# Fitting a nanobody to a helical face of a DUF2383 protein

A helical surface that mixes charged and nonpolar side chains poses a chemical problem: a binder gains by covering the greasy groups, but pays for every charge it takes out of water without supplying a partner. The surface here belonged to a DUF2383 domain-containing protein from Flavobacteriales, and the binder was a nanobody. All structures and binding effects below came from computation, and none was measured.

Target sequence: MNNEQTISVLNDLLQITNDRIKGFEKVEGKVWEMYPDIKDEYDRMISQSKVMKNELINLITEKNGVPQDSPSIAGAIHRTWIDIKNSFTVGNLENSTLENVVFGEKAAIEAYQNALDTGELCEKSTKIVGEQLRNLKDSYRQFKKIEEYKKE

Starting nanobody: QVQLQESGGGLVQAGESLRLSCAASGGRRKPIAMGWFRQAPGKEREFVASIMWSGGDTYAMDFVKGRFTISRDNSKNTLYLQMNSLKPEDTAVYYCAALVRYGGPFSPEGYDYWGQGTQVTVSS

Predicted starting complex, target first:
């Protein structure tokens, strides 16, 4: 196990975390007109994601790696994920936005679990990534409940 | 370097069933999700269904709900699409796709790796 393997996994998660933050920030304006009661929770989640991003950057830097905190495909994943769901939705853009958020949280959970399963993270990075995964699962449960309530 | 190989396509009559398979190999990491897209002649590639690889959550377009079922076997790294009650409108090349980084689920641009496709033809 060496720093190069750990840095590679951490940079994969950093890119994912950047894309999550960009995706969340893009959704905000349209959702709040329909769901003003969830804005504080959503802003809290964005702030937590930025903390997670900084934790990943710190881990990479401690190992003398170069954080890759810009996506190599500029904007493509973010645009494809959020805006394309809107193009498939008939008559209910705001619910489609919540479905995209729930999917994004589930995708992030999967990516974090895969990162832990590589066995390529050092002990400190495993602990921090494990804590971030627990935060993602809590966020997913919260938004999944909101999505299910709004559809009823 | 994920490699995807579809199989199970063919010619069937309306009302019949087919089961598509997609074997995944290579790659350092398990996919986040895998999915099926289809492309009819003269049309753009469109989303059919996808599944989260570890958790098993599924997503499908309304036009196939109730008729198509997506599933996977993680031990064999194989994705399946069970297509029942096939209609001539289902005629297309069906593509397997894998999401490894972050993206999905409804657009081809959200997926990182693709198979070569398998033809499904449904005659009336």
């Amino acid at each position: 196990m060496n720093n190069e393997q750990t840095i590679s996994v951490l940079n994969d998660l950093l890119q994912i975390t950047n894309d999550r933050i960009k995706g969340f920030e893009k959704v905000e304006g349209k959702v709040w007109e329909m769901y003003p009661d969830i804005k504080d929770e959503y802003d809290r989640m964005i702030s937590q994601s930025k903390v997670m991003k900084n934790e990943l950057i710190n881990l990479i830097t401690e190992k003398n790696g170069v954080p890759q905190d810009s996506p190599s495909i500029a904007g493509a994943i973010h645009r494809t994920w959020i805006d394309i769901k809107n193009s498939f939705t008939v008559g209910n853009l705001e619910n489609s936005t919540l479905e995209n958020v729930v999917f994004g949280e589930k995708a992030a959970i999967e990516a974090y679990q895969n990162a832990l399963d590589t066995g390529e993270l050092c002990e400190k990075s495993t602990k921090i990534v494990g804590e971030q995964l627990r935060n993602l699962k809590d966020s997913y449960r919260q938004f999944k409940k909101i999505e299910e309530y709004k559809k009823e | 370097q994920v490699q995807l190989q579809e199989s199970g396509g063919g010619l069937v009559q309306a009302g019949e069933s087919l089961r598509l398979s997609c074997a995944a190999s290579g790659g350092r990491r398990k996919p986040i999700a895998m999915g099926w897209f289809r492309q009819a002649p003269g049309k753009e590639r469109e989303f059919v269904a996808s599944i989260m690889w570890s958790g098993g959550d599924t997503y499908a377009m309304d036009f196939v709900k109730g008729r198509f079922t997506i599933s996977r076997d993680n031990s064999k790294n194989t994705l399946y699409l069970q297509m029942n009650s096939l209609k001539p409108e289902d005629t297309a090349v069906y593509y397997c796709a894998a999401l490894v980084r972050y993206g999905g689920p409804f657009s081809p641009e959200g997926y990182d790796y693709w198979g070569q496709g398998t033809q499904v033809t449904v005659s009336s």

Residues are numbered sequentially along each chain, without an antibody scheme. Each variant was made from the best design so far, called the working design, and compared with it.

## 1. Gly55 and Gly104

Gly55 to Lys and Gly104 to Trp, placed in the starting nanobody, shifted predicted binding very unfavorably. Gly55 in CDR2 had grazed target Glu110, and Gly104 in CDR3 had grazed target Phe103. The variant could not be placed reliably on the target. Glycine permits tight turns and close approach, and either large side chain may have prevented these.

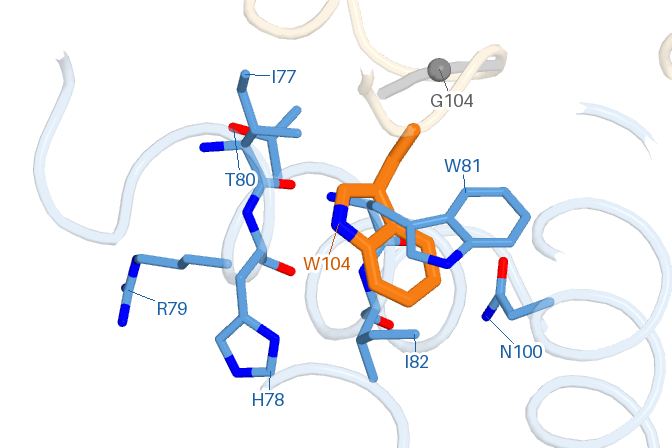
Gly104 to Trp, overlaid on the earlier pose near target Trp81 and Asn100, with the old side chain gray, the new orange and target residues blue. Throughout, dashed lines are the polar contacts of just the one model drawn; the text goes by what most predictions agree on, which may be fewer bonds.

## 2. Arg29, Pro105 and Tyr111

The variant with Arg29 to Ser, Pro105 to Glu and Tyr111 to Ala was predicted to bind far worse. Arg29 in CDR1 had formed salt bridges with target Asp12 and Glu120, Pro105 had rested on target Phe103, and Tyr111 had made no lasting contact. No dependable pose emerged, perhaps because serine cannot pair charges and glutamate suits an aromatic neighbor poorly.

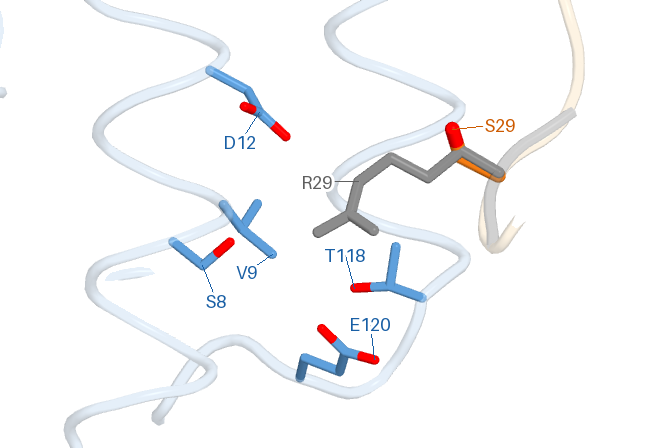
Arg29 to Ser, overlaid on the earlier pose near target Asp12 and Glu120.

## 3. Tyr102 and Phe106

Tyr102 to Leu with Phe106 to Leu gave a far looser predicted binder than the working design. In CDR3, Tyr102 had lain against target Ile16, Asp19, Arg20, Gly104 and Ala107, while Phe106 only brushed target Asn100. The binding mode became uncertain. Leucine probably could not span the patch that the tyrosine ring covered, although both replacements may have mattered.

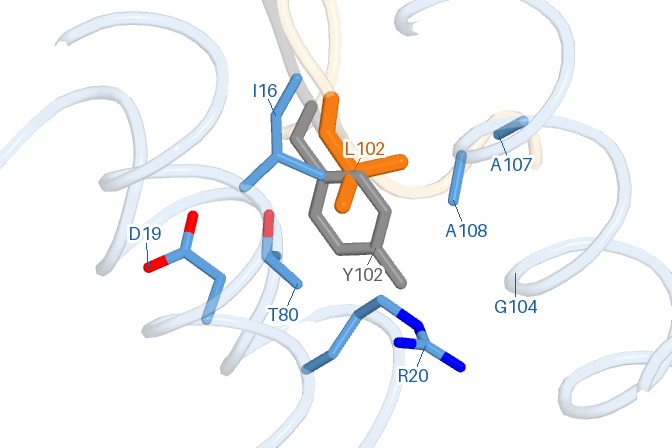
Tyr102 to Leu among target Ile16, Asp19 and Arg20.

## 4. Arg28 and Phe106

Introduced into the working design, Arg28 to Asn and Phe106 to Asp produced a large loss in computed binding. Neutral asparagine could not keep the salt bridge from Arg28 to target Glu120, and aspartate put a charge where a ring had been, near target Asn100. Either could explain why no convincing complex formed.

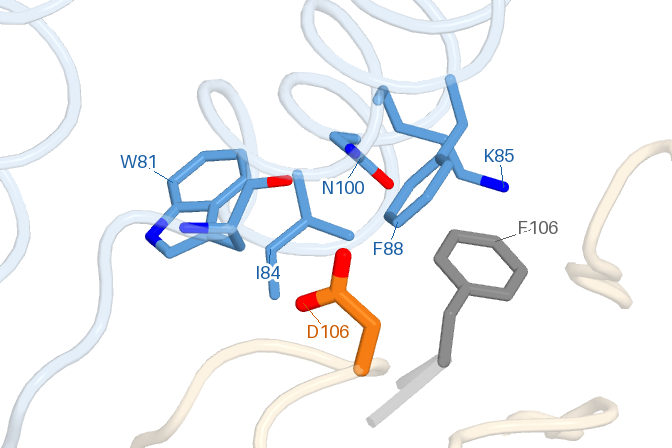
Phe106 to Asp near target Trp81 and Asn100.

## 5. Pro105 and Glu109

Taken as a pair, Pro105 to Trp and Glu109 to Ile appeared to disfavor modelled binding strongly, and the pose was unresolved. Glu109 had held no steady contact, whereas Pro105 had sat directly against target Phe103, where tryptophan may have been too bulky.

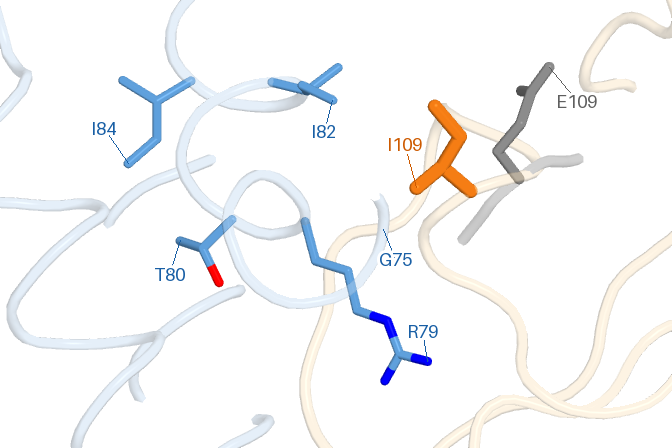
Glu109 to Ile near target Arg79 and Thr80.

## 6. Ile32 and Pro105

Ile32 to Leu and Pro105 to Ala shifted predicted binding favorably. Leu32 in CDR1 kept the contacts with target Ala107, Glu110 and Ala111. Ala105 stayed on target Phe103 and added a backbone hydrogen bond to target Asn100, plausibly because alanine has the amide hydrogen that proline lacks.

Nearby, binder Tyr102 gained a hydrogen bond to target Glu105 and contact with target Ala108, and binder Phe106 reached target Glu99. This suggested a better seated CDR3, though neither replacement was tested alone. Both entered the working design.

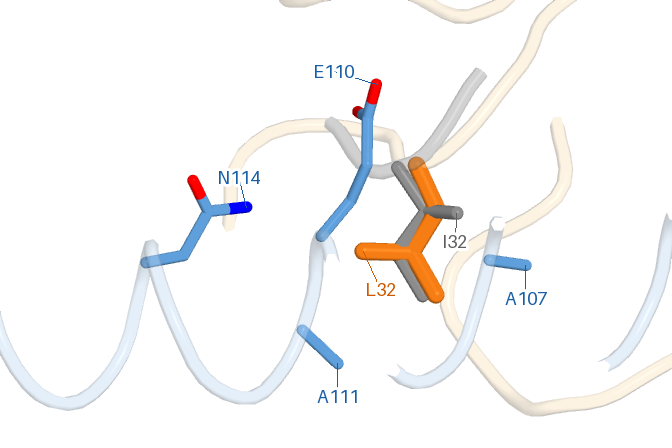
Ile32 to Leu beside target Ala107, Glu110 and Ala111.

## 7. Trp53, Gly55 and Gly104

With Trp53 to Asn, Gly55 to Lys and Gly104 to Met, the nanobody was expected to bind much worse. Trp53 had skimmed target Glu110, to which the Gly55 backbone was hydrogen bonded, and binder Gly104 had lain close to target Trp81, Asn100 and Phe103. As in variant 1, filling both glycine positions left no trustworthy pose, possibly through crowding.

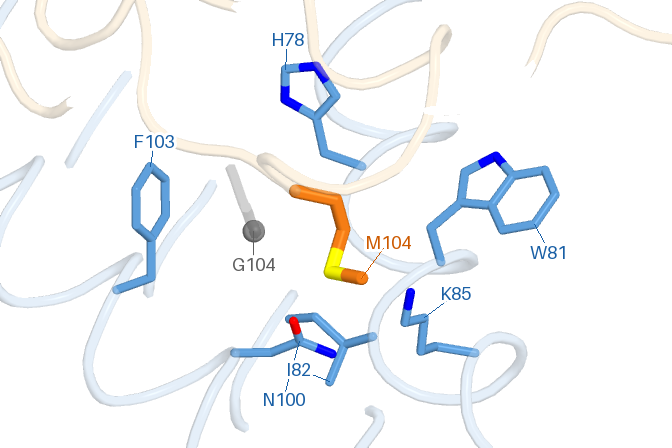
Gly104 to Met near target Trp81, Asn100 and Phe103.

## 8. Tyr59, Gly103 and Ser107

Tyr59 to Lys, Gly103 to Ala and Ser107 to Asn made a much weaker predicted binder, with no settled orientation. Ser107 had lacked a regular partner, but Tyr59 in CDR2 had leaned on target Phe103, and binder Gly103 had lightly touched target Arg79, Trp81, Phe103 and Gly104. Losing the ring, or adding a methyl in such close quarters, may have been costly.

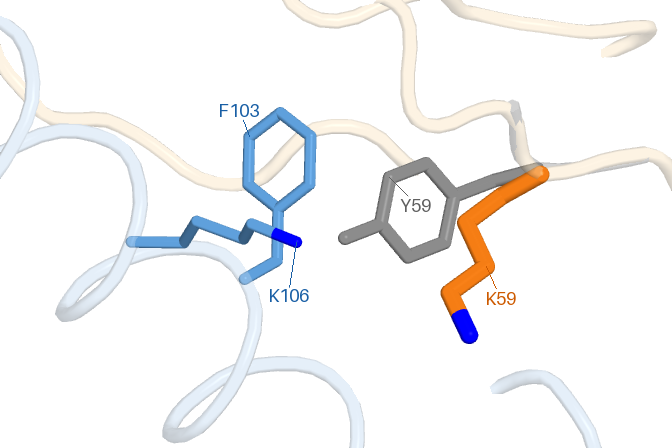
Tyr59 to Lys, overlaid on the earlier pose near target Phe103 and Lys106.

## 9. Ser50 and Gly103

Ser50 to Glu and Gly103 to Phe produced a steep drop in predicted binding. Both small residues had bordered target Phe103, Ser50 from CDR2 and Gly103 from CDR3. The variant had no well-defined placement, consistent with too little room there for a carboxylate or another ring.

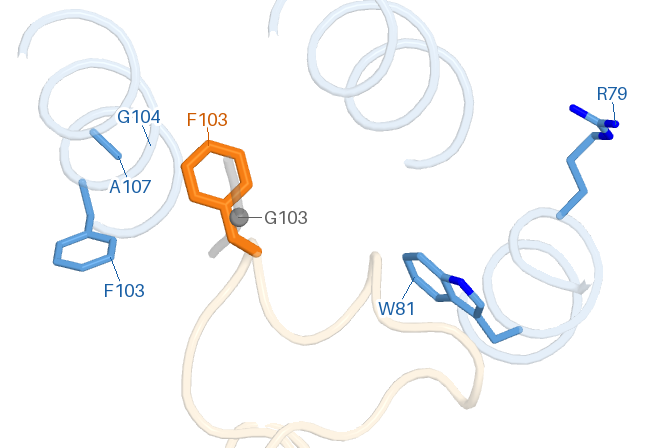
Gly103 to Phe near target Arg79, Trp81 and Phe103.

## 10. Leu32 and Gly104

Together, Leu32 to Ile and Gly104 to Asp appeared strongly unfavorable for computed binding, and no credible pose remained. Isoleucine had already been accommodated against target Ala107, Glu110 and Ala111 in the starting nanobody. Suspicion therefore fell on aspartate, which brought bulk and charge toward target Trp81 and Phe103.

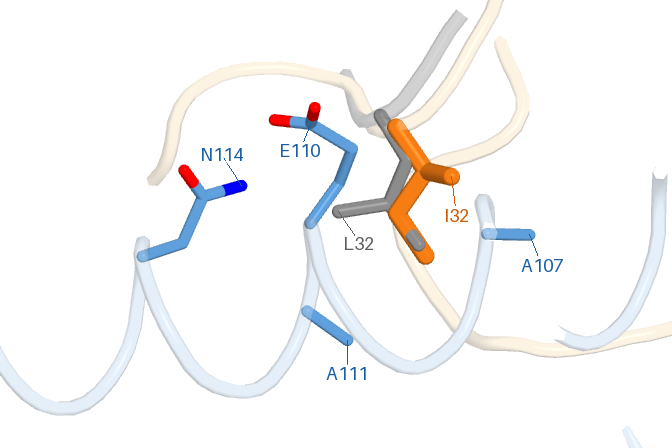
Leu32 to Ile beside target Ala107, Glu110 and Ala111.

## 11. Met52 and Ser54

Met52 to Ile and Ser54 to Ile, both in CDR2, moved predicted binding in a favorable direction. Ile52 kept methionine's contacts with target Phe103, Lys106, Ala107 and Glu110. Ile54 exchanged a backbone hydrogen bond to target Glu110 for side-chain contact with that residue and target Asn114.

Binder Tyr59 gained contact and a hydrogen bond with target Glu99, and binder Phe106 met target Phe103. Meanwhile, binder Gly55 lost its bond to target Glu110, and Leu32 left target Glu110 and Ala111. The new packing apparently outweighed these losses, and both replacements were carried forward.

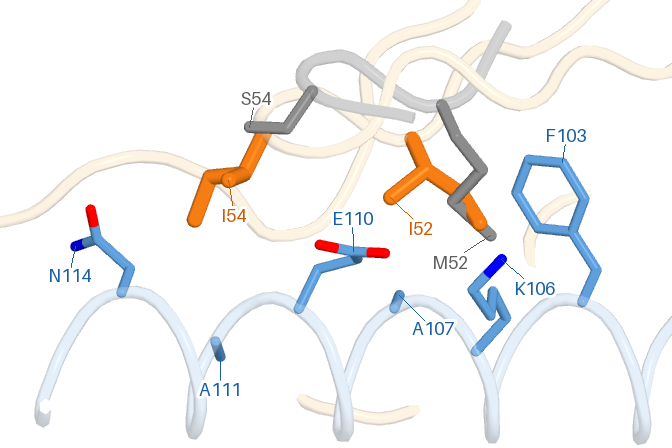
Met52 to Ile and Ser54 to Ile along target Phe103, Lys106, Glu110 and Asn114.

## 12. Ile54 and Ala105

The Ile54 to Ser, Ala105 to Glu variant was predicted to bind far worse, and it took a different pose. Ser54 left target Glu110 and Asn114 and merely grazed target Asn54. Glu105 abandoned target Asn100 and Phe103, hydrogen bonding to target Ser47 and Gln48 and touching target Val51. Since serine had been tolerated earlier, glutamate was the likelier cause, echoing variant 2.

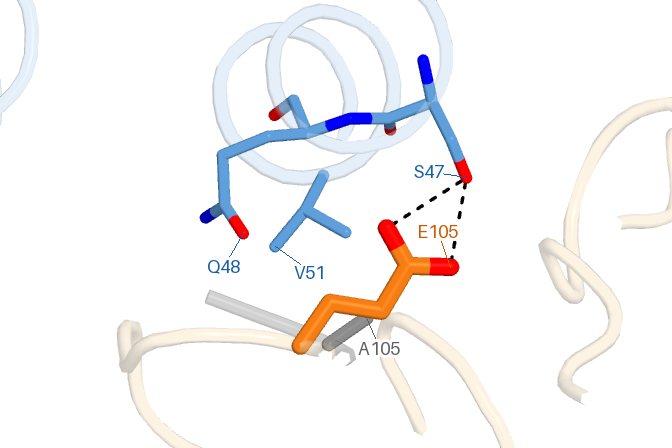
Ala105 to Glu near target Ser47, Gln48 and Val51, with the old binder overlaid on the variant's pose.

## 13. Ser107, Glu109 and Asp112

Ser107 to Ile, Glu109 to Gln and Asp112 to Ser, all in CDR3, yielded a tighter predicted binder. Ser107 and Asp112 had lacked stable contacts, and Glu109 had by then been resting on target Arg79. Afterward, Ile107 and Gln109 both lay against target Ala76, and Ser112 brushed target Ile73. Covering this nonpolar edge and shedding negative charge near an acidic target may each have helped. All three joined the working design.

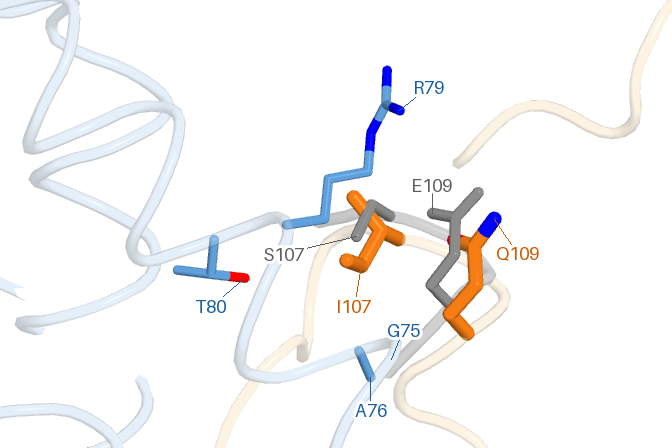
Glu109 to Gln and Ser107 to Ile near target Ala76 and Arg79.

## 14. Ile52, Arg101 and Phe106

Ile52 to Tyr, Arg101 to Tyr and Phe106 to Arg caused a large loss in modelled binding and left the pose in doubt. Arg101 in CDR3 had made a salt bridge with target Asp19, hydrogen bonded to target Gln15 and touched target Ser72. Tyrosine could not supply that charge. The other replacements added bulk or charge beside target Phe103, so the cause could not be isolated.

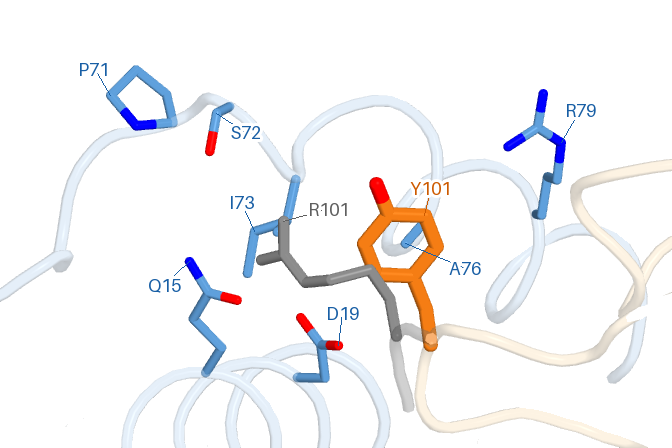
Arg101 to Tyr near target Gln15, Asp19 and Ser72.

## 15. Ile54 and Phe106

In combination, Ile54 to Lys and Phe106 to Ile appeared to disfavor predicted binding heavily. Ile54 had touched target Asn114, and Phe106 had covered target Glu99, Asn100 and Phe103. No reliable complex resulted. Isoleucine kept position 106 nonpolar, so the flat ring may have mattered, unless lysine was responsible.

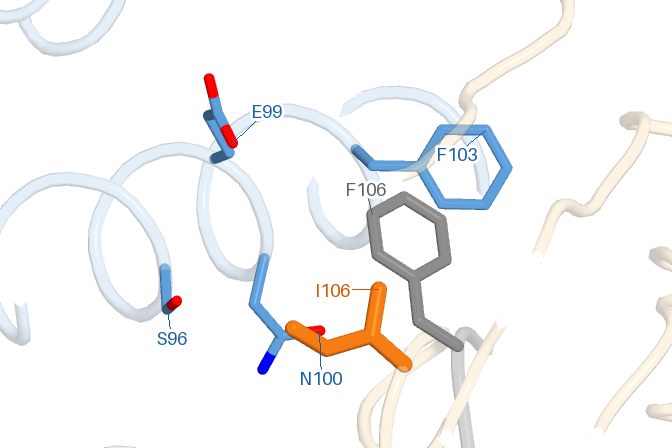
Phe106 to Ile beside target Glu99, Asn100 and Phe103.

## 16. Gly55, Tyr59 and Gln109

Gly55 to Arg, Tyr59 to Asn and Gln109 to Ile shifted computed binding sharply for the worse, leaving the placement ambiguous. Gly55 had been near target Glu110, and Gln109 against target Ala76. Asparagine was probably too short to copy Tyr59, which had bonded to target Glu99 while covering target Phe103. Once more, a positive residue at 55 brought no evident benefit from the nearby glutamate.

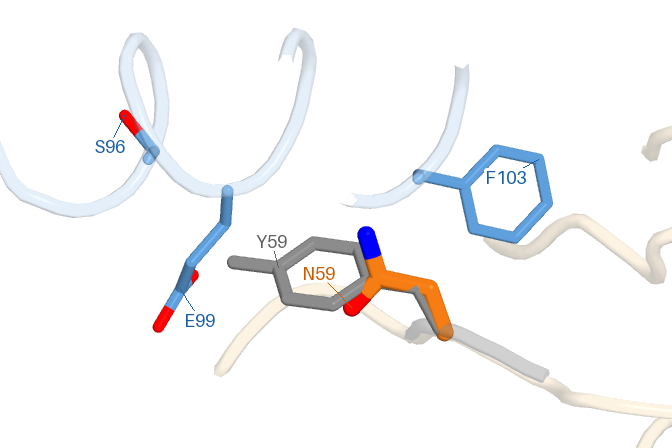
Tyr59 to Asn, overlaid on the earlier pose near target Glu99 and Phe103.

## 17. Arg29 and Tyr59

The variant carrying Arg29 to Tyr and Tyr59 to His was expected to bind far worse. Tyr29 kept neither arginine's salt bridge to target Asp12 nor its hydrogen bond to target Ser8. His59 still touched target Glu99 and Phe103, but without the hydrogen bond. The pose shifted, taking binder Ile107 off target Ala76. Binder Asp57 also escaped the like charge of target Glu110, evidently too little compensation for the lost polar anchors.

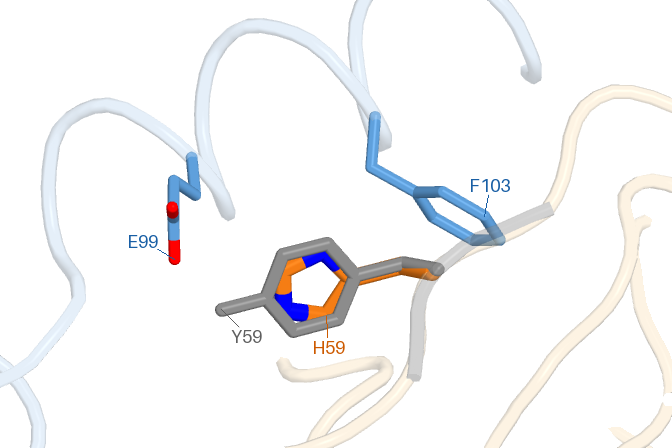
Tyr59 to His near target Glu99 and Phe103, with the old binder overlaid on the variant's pose.

## 18. Ile54 and Phe106

Ile54 to Thr with Phe106 to Tyr gave a far looser predicted binder, without a secure pose. Threonine offered less nonpolar surface to target Asn114, and tyrosine added a hydroxyl near target Glu99, Asn100 and Phe103. The earlier contacts did not readily explain so large an effect from such modest replacements.

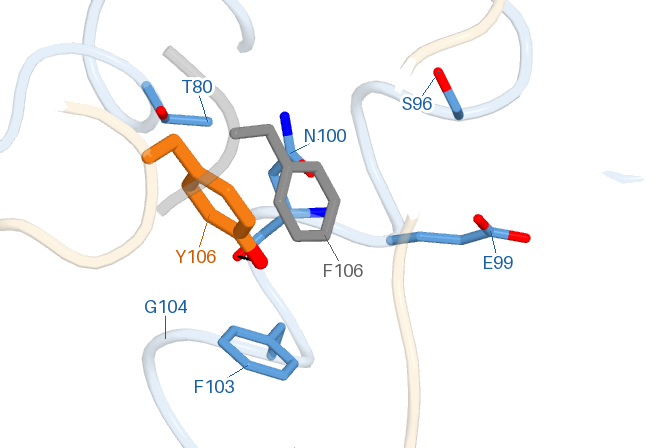
Phe106 to Tyr beside target Glu99, Asn100 and Phe103.

## What this target wanted from a binder

Variant 13 was the best overall, with a confidently modelled interface and far better predicted binding than the start. It carried Leu32, Ile52, Ile54, Ala105, Ile107, Gln109 and Ser112.

Final nanobody: QVQLQESGGGLVQAGESLRLSCAASGGRRKPLAMGWFRQAPGKEREFVASIIWIGGDTYAMDFVKGRFTISRDNSKNTLYLQMNSLKPEDTAVYYCAALVRYGGAFIPQGYSYWGQGTQVTVSS

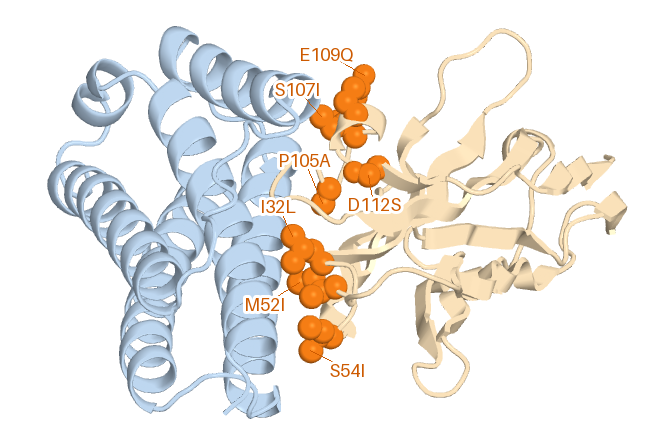
The whole final complex, with the target pale blue, the binder pale orange and side chains that differ from the start as orange spheres.

The predictions favored enclosing target Phe103 with small residues at binder positions 33, 50 and 105, an aliphatic side chain at 52, and rings at Tyr59 and Phe106. They also favored binder Tyr102 lying between helices and bonding to target Glu105, with further hydrogen bonds from binder Tyr59 to target Glu99 and from the Ala105 backbone to target Asn100. At the edges, the preferred design paired its Arg29, Arg101 and Asp57 with target Asp12, Asp19 and Lys106 respectively, and set its Ile54 against target Asn114 and its Ile107 and Gln109 against target Ala76.

Because replacements always came in groups, the cautions are inferences. The predictions argued against enlarging binder Gly55, Gly103 or Gly104, putting charge or bulk at 105, removing the contacting arginines, or exchanging the rings at 59, 102 and 106, even for similar ones.